# Substitutions in a nanobody against a BrnT family toxin

The target is a BrnT family toxin from Spirochaetales.

Target sequence: MRLDGIDWDDEKNATNKRLHHVDFEDAQYIFWDGNRLEREDKSEGNTSGEERWQTLGMVGKTLFVVYAERGNAKRIITARIATKKERRSYNGYYQIEGEGWTKAT

Starting nanobody, numbered sequentially along the chain: QVQLQESGGGLVQAGGSLRLSCKASGITFPFDMTTWYRQAPGKERELVALIYKDGSTGTVDSVKGRFTISRDNVQNTVYLEMNNLKPEDTAVYYCNANDQELEAEYWGQGTQVTVSS

Backbone model:
Amino acid sequence: MRLDGIDWDDEKNATNKRLHHVDFEDAQYIFWDGNRLEREDKSEGNTSGEERWQTLGMVGKTLFVVYAERGNAKRIITARIATKKERRSYNGYYQIEGEGWTKAT
Amino acid sequence: QVQLQESGGGLVQAGGSLRLSCKASGITFPFDMTTWYRQAPGKERELVALIYKDGSTGTVDSVKGRFTISRDNVQNTVYLEMNNLKPEDTAVYYCNANDQELEAEYWGQGTQVTVSS
Repeated sequence: MRLDGIDWDDEKNATNKRLHHVDFEDAQYIFWDGNRLEREDKSEGNTSGEERWQTLGMVGKTLFVVYAERGNAKRIITARIATKKERRSYNGYYQIEGEGWTKAT
Repeated sequence: QVQLQESGGGLVQAGGSLRLSCKASGITFPFDMTTWYRQAPGKERELVALIYKDGSTGTVDSVKGRFTISRDNVQNTVYLEMNNLKPEDTAVYYCNANDQELEAEYWGQGTQVTVSS
């Protein structure tokens, strides 16, 4: 069951579950986290001109989620458990300025 | 040694209420996150509600307005208040807690909730 304004490709979710053991059905709740960090995903593989974002937030564990904005919706592209460094950034180690993270409001 | 103990499950008629408790022992500060999951027979475990260290909460749409998660930091206990229960709420309910500094995840043993028509 998808939250309002959240979408994804079912085949990509299946691949993500196999590779990262994270279901987008769970990852979507990252947007409940008012303390989540966000930054623009400037990956050079994006040929569509679509803005993509990286998000660090907690759903059980700290997750790293990449999503694209599509009209009024966020489309989840990948989701994985955060690395130790990413978790430290999320936990308020505010020496993250060189990493480009900003807090969600 | 950290242990989570669920309680409050049982058999109830549709429309009834239960309050689940998840009491933590062996630790002196709140977890970074406490989550209630449930698992019905033959189904995958699913998230029901969660509470962040800062006290903010989230509840999935299927139980929104019927279930409320809360925490008592003095008792180190997280509650799931369940109202207007339906047969589809029948499941084993598990509490889960995460401590990010220790990189530790804890699970309770589960408590059965059965809702009859």

All structures and binding effects described here came from computation, not from experiment.

## T59G

The first candidate replaced T59, a CDR2 residue that grazed the target's W32. The predicted effect was negative, and the starting design remained the baseline. Glycine kept the faint contact, so the interface offered little explanation, although removing the side chain may have loosened CDR2.

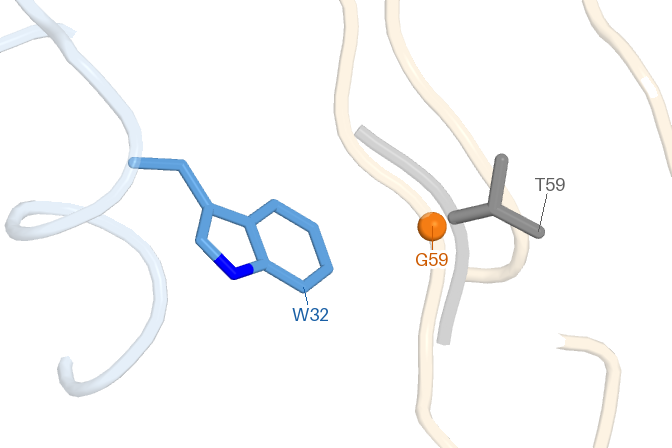
T59G beside the target's W32, with the old side chain gray, the new one orange and target residues blue. These views use one predicted model apiece and draw its polar contacts as dashes; only those that persist from model to model count as bonds in the text.

## T35D

In CDR1, T35 lay just within reach of the target's G60. Aspartate here was predicted to be very harmful, leaving no reliable model of the complex. A charge may have been hard to accommodate so close to the target's loop.

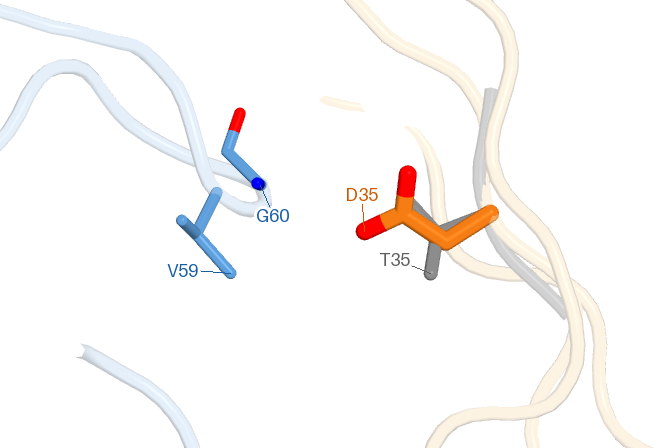
T35D with the target's V59 and G60.

## D32P

The binder's D32, also in CDR1, packed against M58 on a target strand. Changing it to proline had a negative predicted effect. Proline made no consistent target contact, and the binder's L47 lost its packing on the target's W32. The rigid ring may have reshaped CDR1.

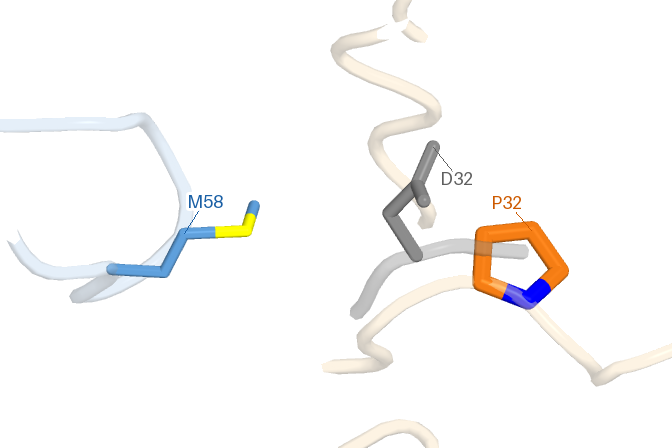
D32P near the target's M58.

## D32V

The next candidate exchanged the same aspartate, the neighbor of the target's M58, for valine. This was predicted to be severely harmful, and no dependable binding arrangement emerged. A hydrophobic side chain might seem a natural partner for methionine, but aspartate perhaps contributed to the loop's shape as well.

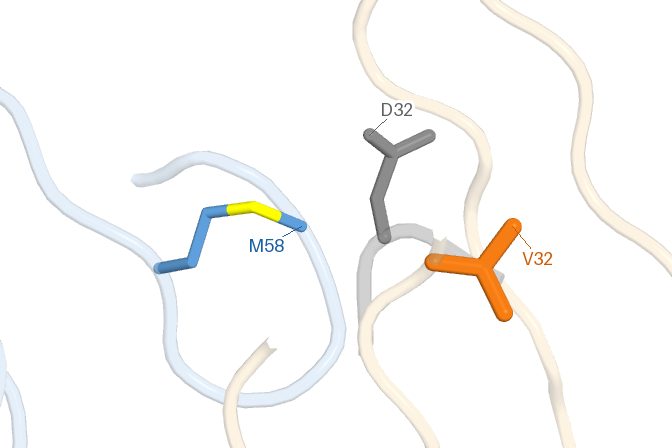
D32V and the target's M58.

## D32Y

Tyrosine was then tried in place of D32, putting an aromatic ring where aspartate had met the target's M58. The predicted effect was strongly negative, with the binder's placement uncertain. Together, the replacements suggested a need for aspartate's small size combined with its polarity or charge.

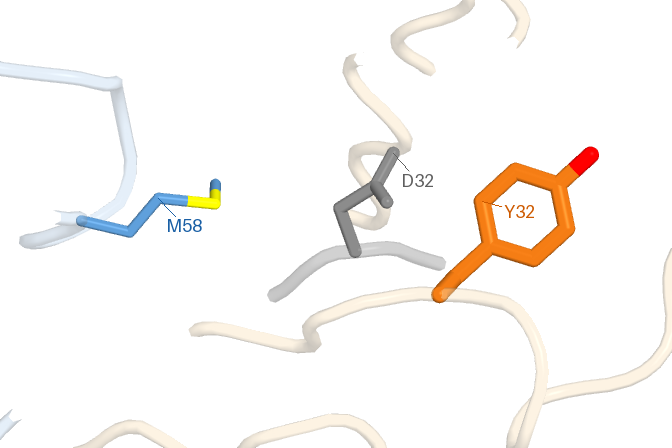
D32Y alongside the target's M58.

## Q100N

In CDR3, Q100 packed against the target's M58 and R87 and formed hydrogen bonds with its T62 and N91. Shortening it to asparagine was predicted to be helpful, and this candidate became the baseline.

N100 kept both hydrogen bonds and packed against R87 and N91, while the binder's E103 gained packing on the target's K84. With one methylene fewer, the same amide group probably fitted more snugly between the target's strand and helix.

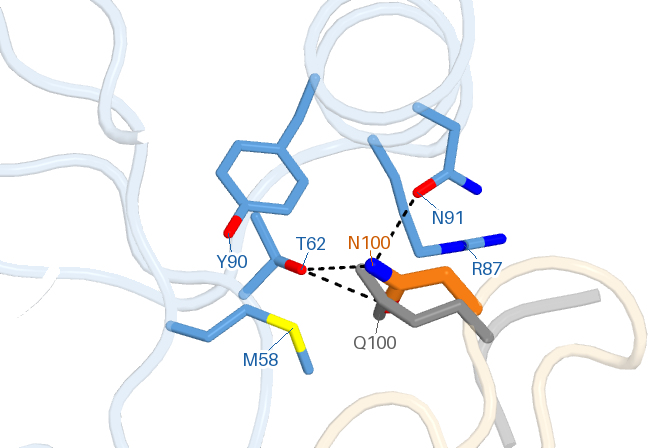
Q100N among the target's M58, T62, R87, Y90 and N91.

## N98W

N98 in CDR3 packed against the target's G60 and K61 and made a hydrogen bond to the G60 backbone. For tryptophan at this position, the predicted effect was negative.

The ring covered the target's M58, G60 and K61, but the hydrogen bond disappeared, as did the packing of the binder's E103 on K84. The broader contact apparently did not repay the cost of fitting such a large side chain.

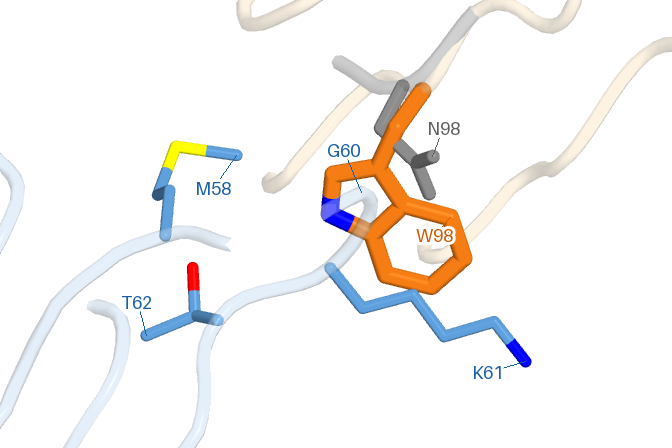
N98W with the target's M58, G60, K61 and T62.

## Y52V and N100P

This candidate changed two residues. Y52 in CDR2 packed on the target's D33 and hydrogen-bonded to the backbone of D33 and M58, while N100 bonded to its T62 and N91. The pair was predicted to be highly harmful and gave no trustworthy complex. Neither new side chain could form hydrogen bonds, a plausible cause, but their separate effects were unknown.

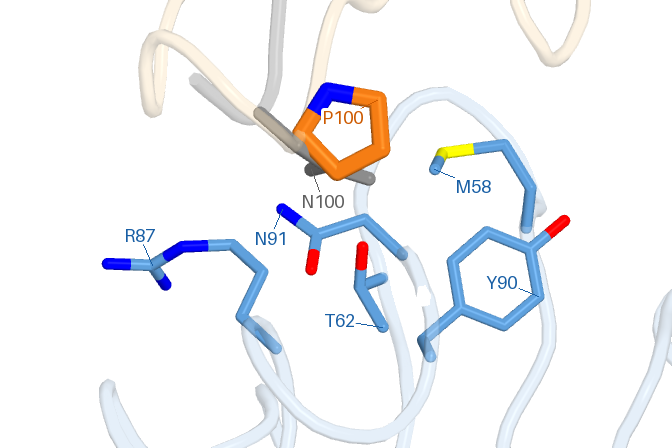
N100P amid the target's M58, T62, R87, Y90 and N91.

## N96H

N96 in CDR3 only brushed the target's G60. Histidine in its place was predicted to be harmful. H96 did pack on G60, but the binder's N98 lost its packing on G60 and K61 and met M58 instead. The larger residue seemed to gain its contact by displacing a neighbor.

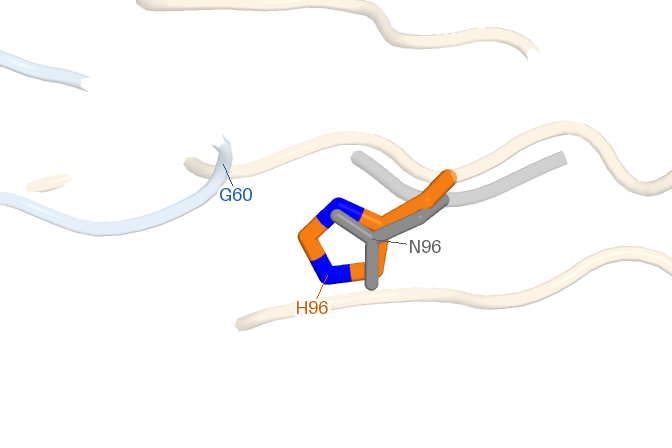
N96H next to the target's G60.

## N98R

Arginine next replaced N98, the residue bonded to the backbone of the target's G60. The predicted effect was negative.

R98 packed on the target's M58 and K61, but lacked the hydrogen bond and brought its positive charge close to that of K61, probably causing repulsion. Elsewhere, the binder's D61 reached the target's M1, while Y52 lost its bond to the target's D33 and E103 its packing on K84.

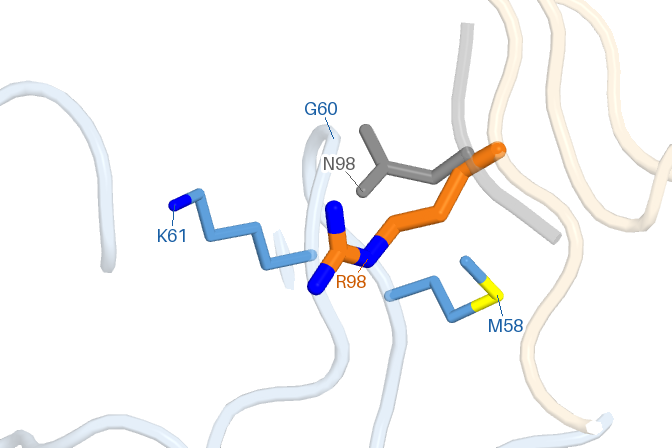
N98R with the target's M58, G60 and K61.

## Y52F

This substitution removed only the hydroxyl of Y52, which had hydrogen-bonded to the backbone of the target's D33 and M58. It was predicted to be harmful.

Phenylalanine packed against the target's W32 and D33 but made neither bond, and the binder's E103 again lost its packing on K84. Because the ring was preserved, the comparison pointed to the hydroxyl as an important anchor.

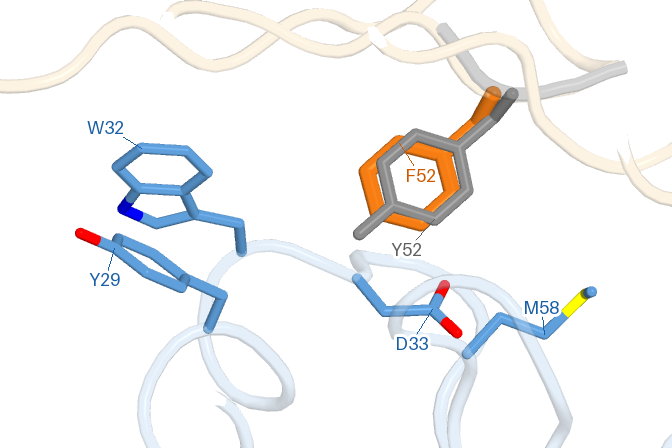
Y52F among the target's Y29, W32, D33 and M58.

## L50D

L50 in CDR2 rested against W32 on a target helix. With aspartate there, the predicted effect was strongly negative, and the complex could not be modelled with confidence. Leucine suited the broad nonpolar face of tryptophan, whereas a carboxylate would probably give up water there without finding a compensating partner.

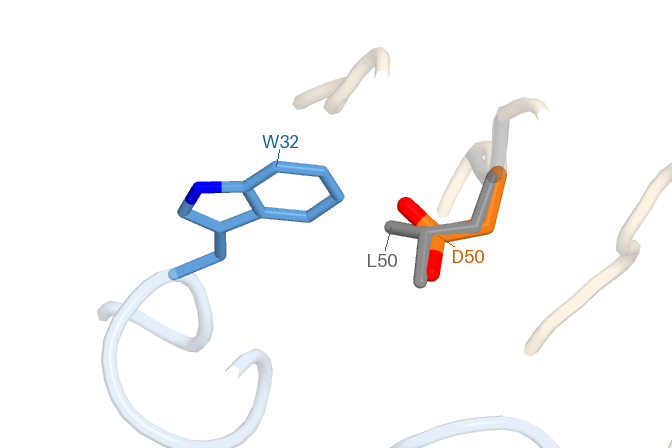
L50D, laid onto the baseline's pose, beside the target's W32.

## T35Y and N98E

T35 had skimmed the target's G60, and N98 had bonded to its backbone and packed on G60 and K61. Replacing them with tyrosine and glutamate, respectively, was predicted to be very harmful, with no convincing placement of the binder. Glutamate might have complemented K61, but either substitution could have disturbed the fit around this loop.

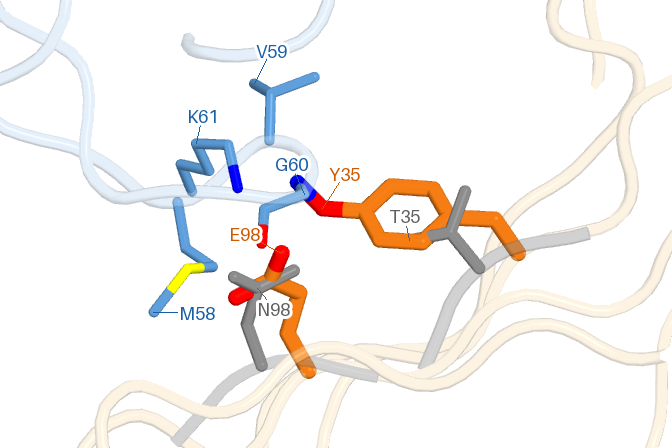
N98E and T35Y with the target's M58, V59, G60 and K61.

## N100Y

N100 hydrogen-bonded to the target's T62 and N91 and packed on its R87 and N91. Tyrosine at this position had a large negative predicted effect, leaving the binding arrangement unresolved. A site that preferred asparagine to glutamine probably had little room for an aromatic ring.

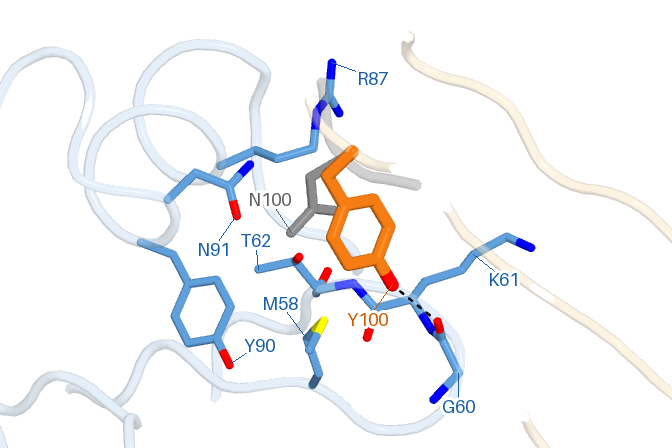
N100Y with the target's M58, G60, K61, T62, R87, Y90 and N91.

## D32Y with Q100N in place

D32Y was tried again on the baseline carrying Q100N, where aspartate still packed on the target's M58. Once more it was predicted to be very harmful.

Tyrosine found no stable target contact. The binder's D54 lost its hydrogen bond to the target's N35, and N98 its packing on G60 and K61. The binder's D61 gained packing on the target's M1 and a backbone hydrogen bond to its Y29. Such scattered changes suggested that the whole binder had shifted.

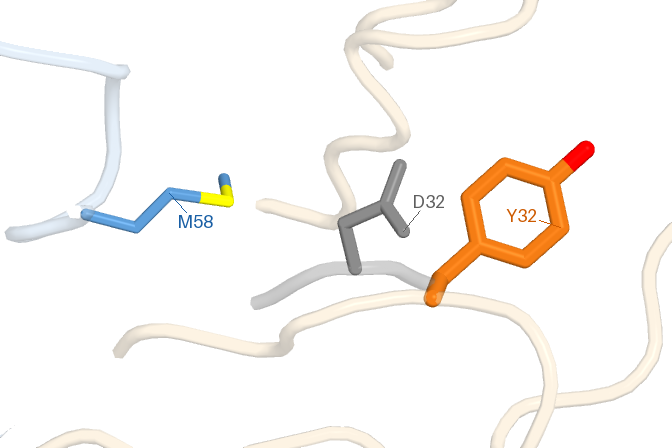
D32Y near the target's M58.

## N96H and N98Y

Both substitutions lay in CDR3, where N96 had grazed the target's G60 and N98 had bonded to the G60 backbone and packed on G60 and K61. Together they were predicted to be helpful, and this candidate became the baseline, retaining Q100N.

H96 packed on G60, and Y98 spanned the target's M58, G60 and K61. The bond to G60 and the binder's E103 packing on K84 were lost, but N100 gained a hydrogen bond to the backbone of the target's R87, and E101 one to its N91.

N96H alone had been unfavorable, so tyrosine either outweighed its cost or made a better neighbor for it. N98Y was never tried alone, leaving that question open. The contacts did not show why this pair fared better than tryptophan at 98, which had reached the same target residues.

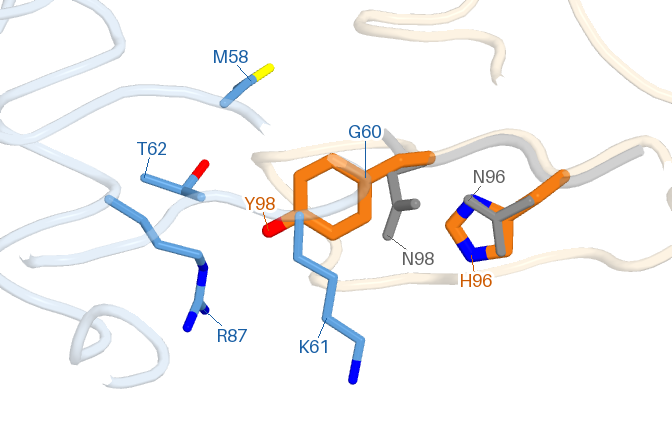
N98Y and N96H with the target's M58, G60, K61, T62 and R87.

## Y52E and E105D

Y52 now packed on the target's W32, D33 and M58 and kept its backbone bonds, while E105 in CDR3 formed a salt bridge with the target's K61. The predicted effect of substituting both was sharply negative, and no reliable complex resulted. Glutamate removed the ring and put a negative charge near D33, while the shorter aspartate may have fallen short of K61. Either could have been responsible.

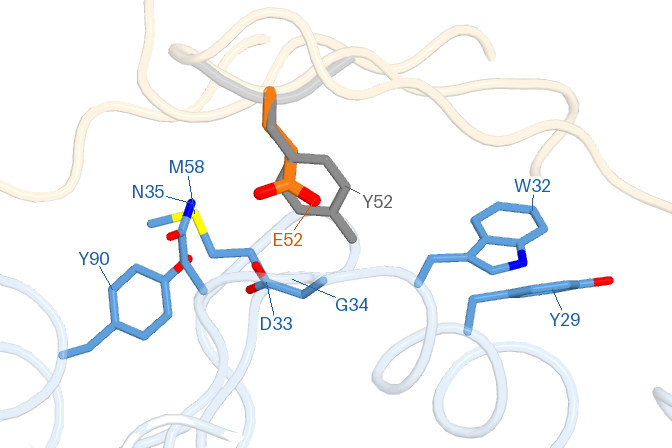
Y52E, laid onto the baseline's pose, with the target's Y29, W32, D33, G34, N35, M58 and Y90.

## Y52P and T59Y

In CDR2, Y52 supplied packing and hydrogen bonds to the target's backbone, and T59 lightly touched the target's W32. Proline at 52 with tyrosine at 59 was predicted to be severely harmful, and the binder's position became uncertain. Losing the Y52 anchor was a likely cause, though added bulk at 59 could also have contributed.

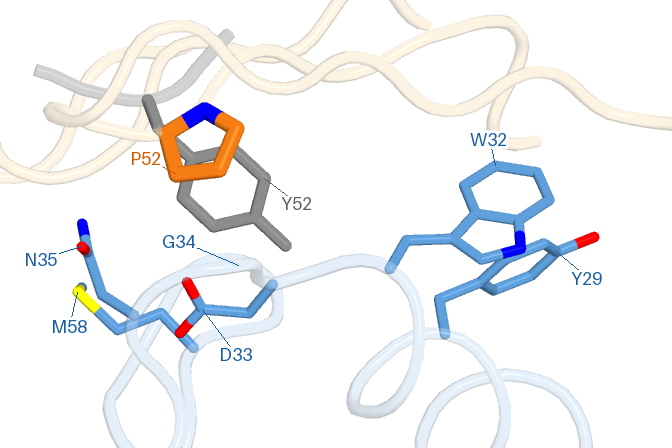
Y52P among the target's Y29, W32, D33, G34, N35 and M58.

## M33L and D54N

M33 in CDR1 packed on the target's M58, V59 and G60, and D54 in CDR2 hydrogen-bonded to its N35. These two conservative substitutions were predicted to be harmless, with no clear gain, so the baseline was kept.

Leucine preserved the packing, probably because it was similarly sized and hydrophobic. N54 made only slight contact with N35, and the binder's N100 lost packing on M58. The bond to N35 appeared dispensable, at least in this combination.

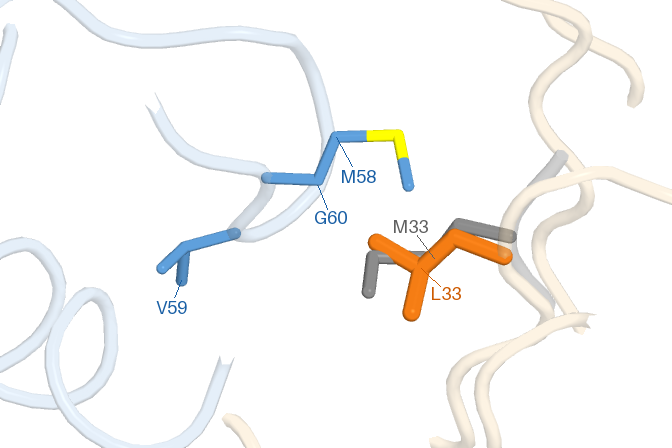
M33L against the target's M58, V59 and G60.

## The final design

The best design carried N96H, N98Y and Q100N, all in CDR3. It was predicted to bind far better than the starting nanobody, and its interface was modelled with confidence.

Final sequence: QVQLQESGGGLVQAGGSLRLSCKASGITFPFDMTTWYRQAPGKERELVALIYKDGSTGTVDSVKGRFTISRDNVQNTVYLEMNNLKPEDTAVYYCHAYDNELEAEYWGQGTQVTVSS

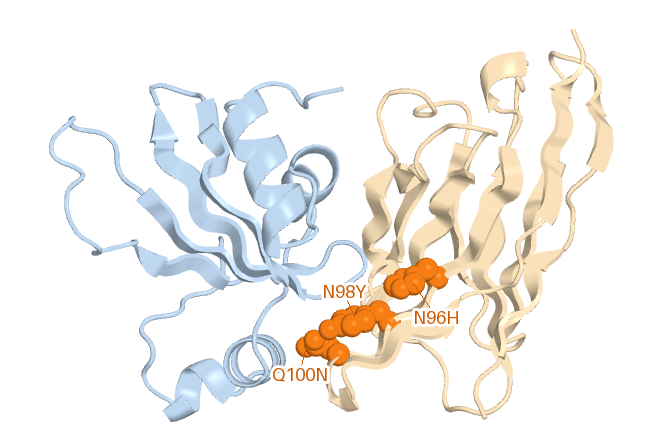
The final complex, with the target pale blue, the binder pale orange and the side chains that differ from the start as orange spheres.

## What the target wants from a binder

Around the target's M58 to K61, the predictions favored close packing from a hydrophobic residue at binder position 33 and from histidine at 96 paired with tyrosine at 98. Aspartate was preferred at 32, and E105 supplied a countercharge to K61. Between the target's T62, R87 and N91, they favored the short amide of N100, with the binder's E101 bonding to N91 and E103 forming a salt bridge with R87.

Near the target's W32 and D33, the predictions favored nonpolar leucine at binder position 50, threonine over glycine at 59, and tyrosine at 52, whose hydroxyl reached the target's backbone.

They argued against aspartate at binder positions 35 and 50, proline, valine or tyrosine at 32, and loss of the hydroxyl at 52. In CDR3, they disfavored tyrosine at 100 and, without other changes, histidine at 96 or tryptophan or arginine at 98.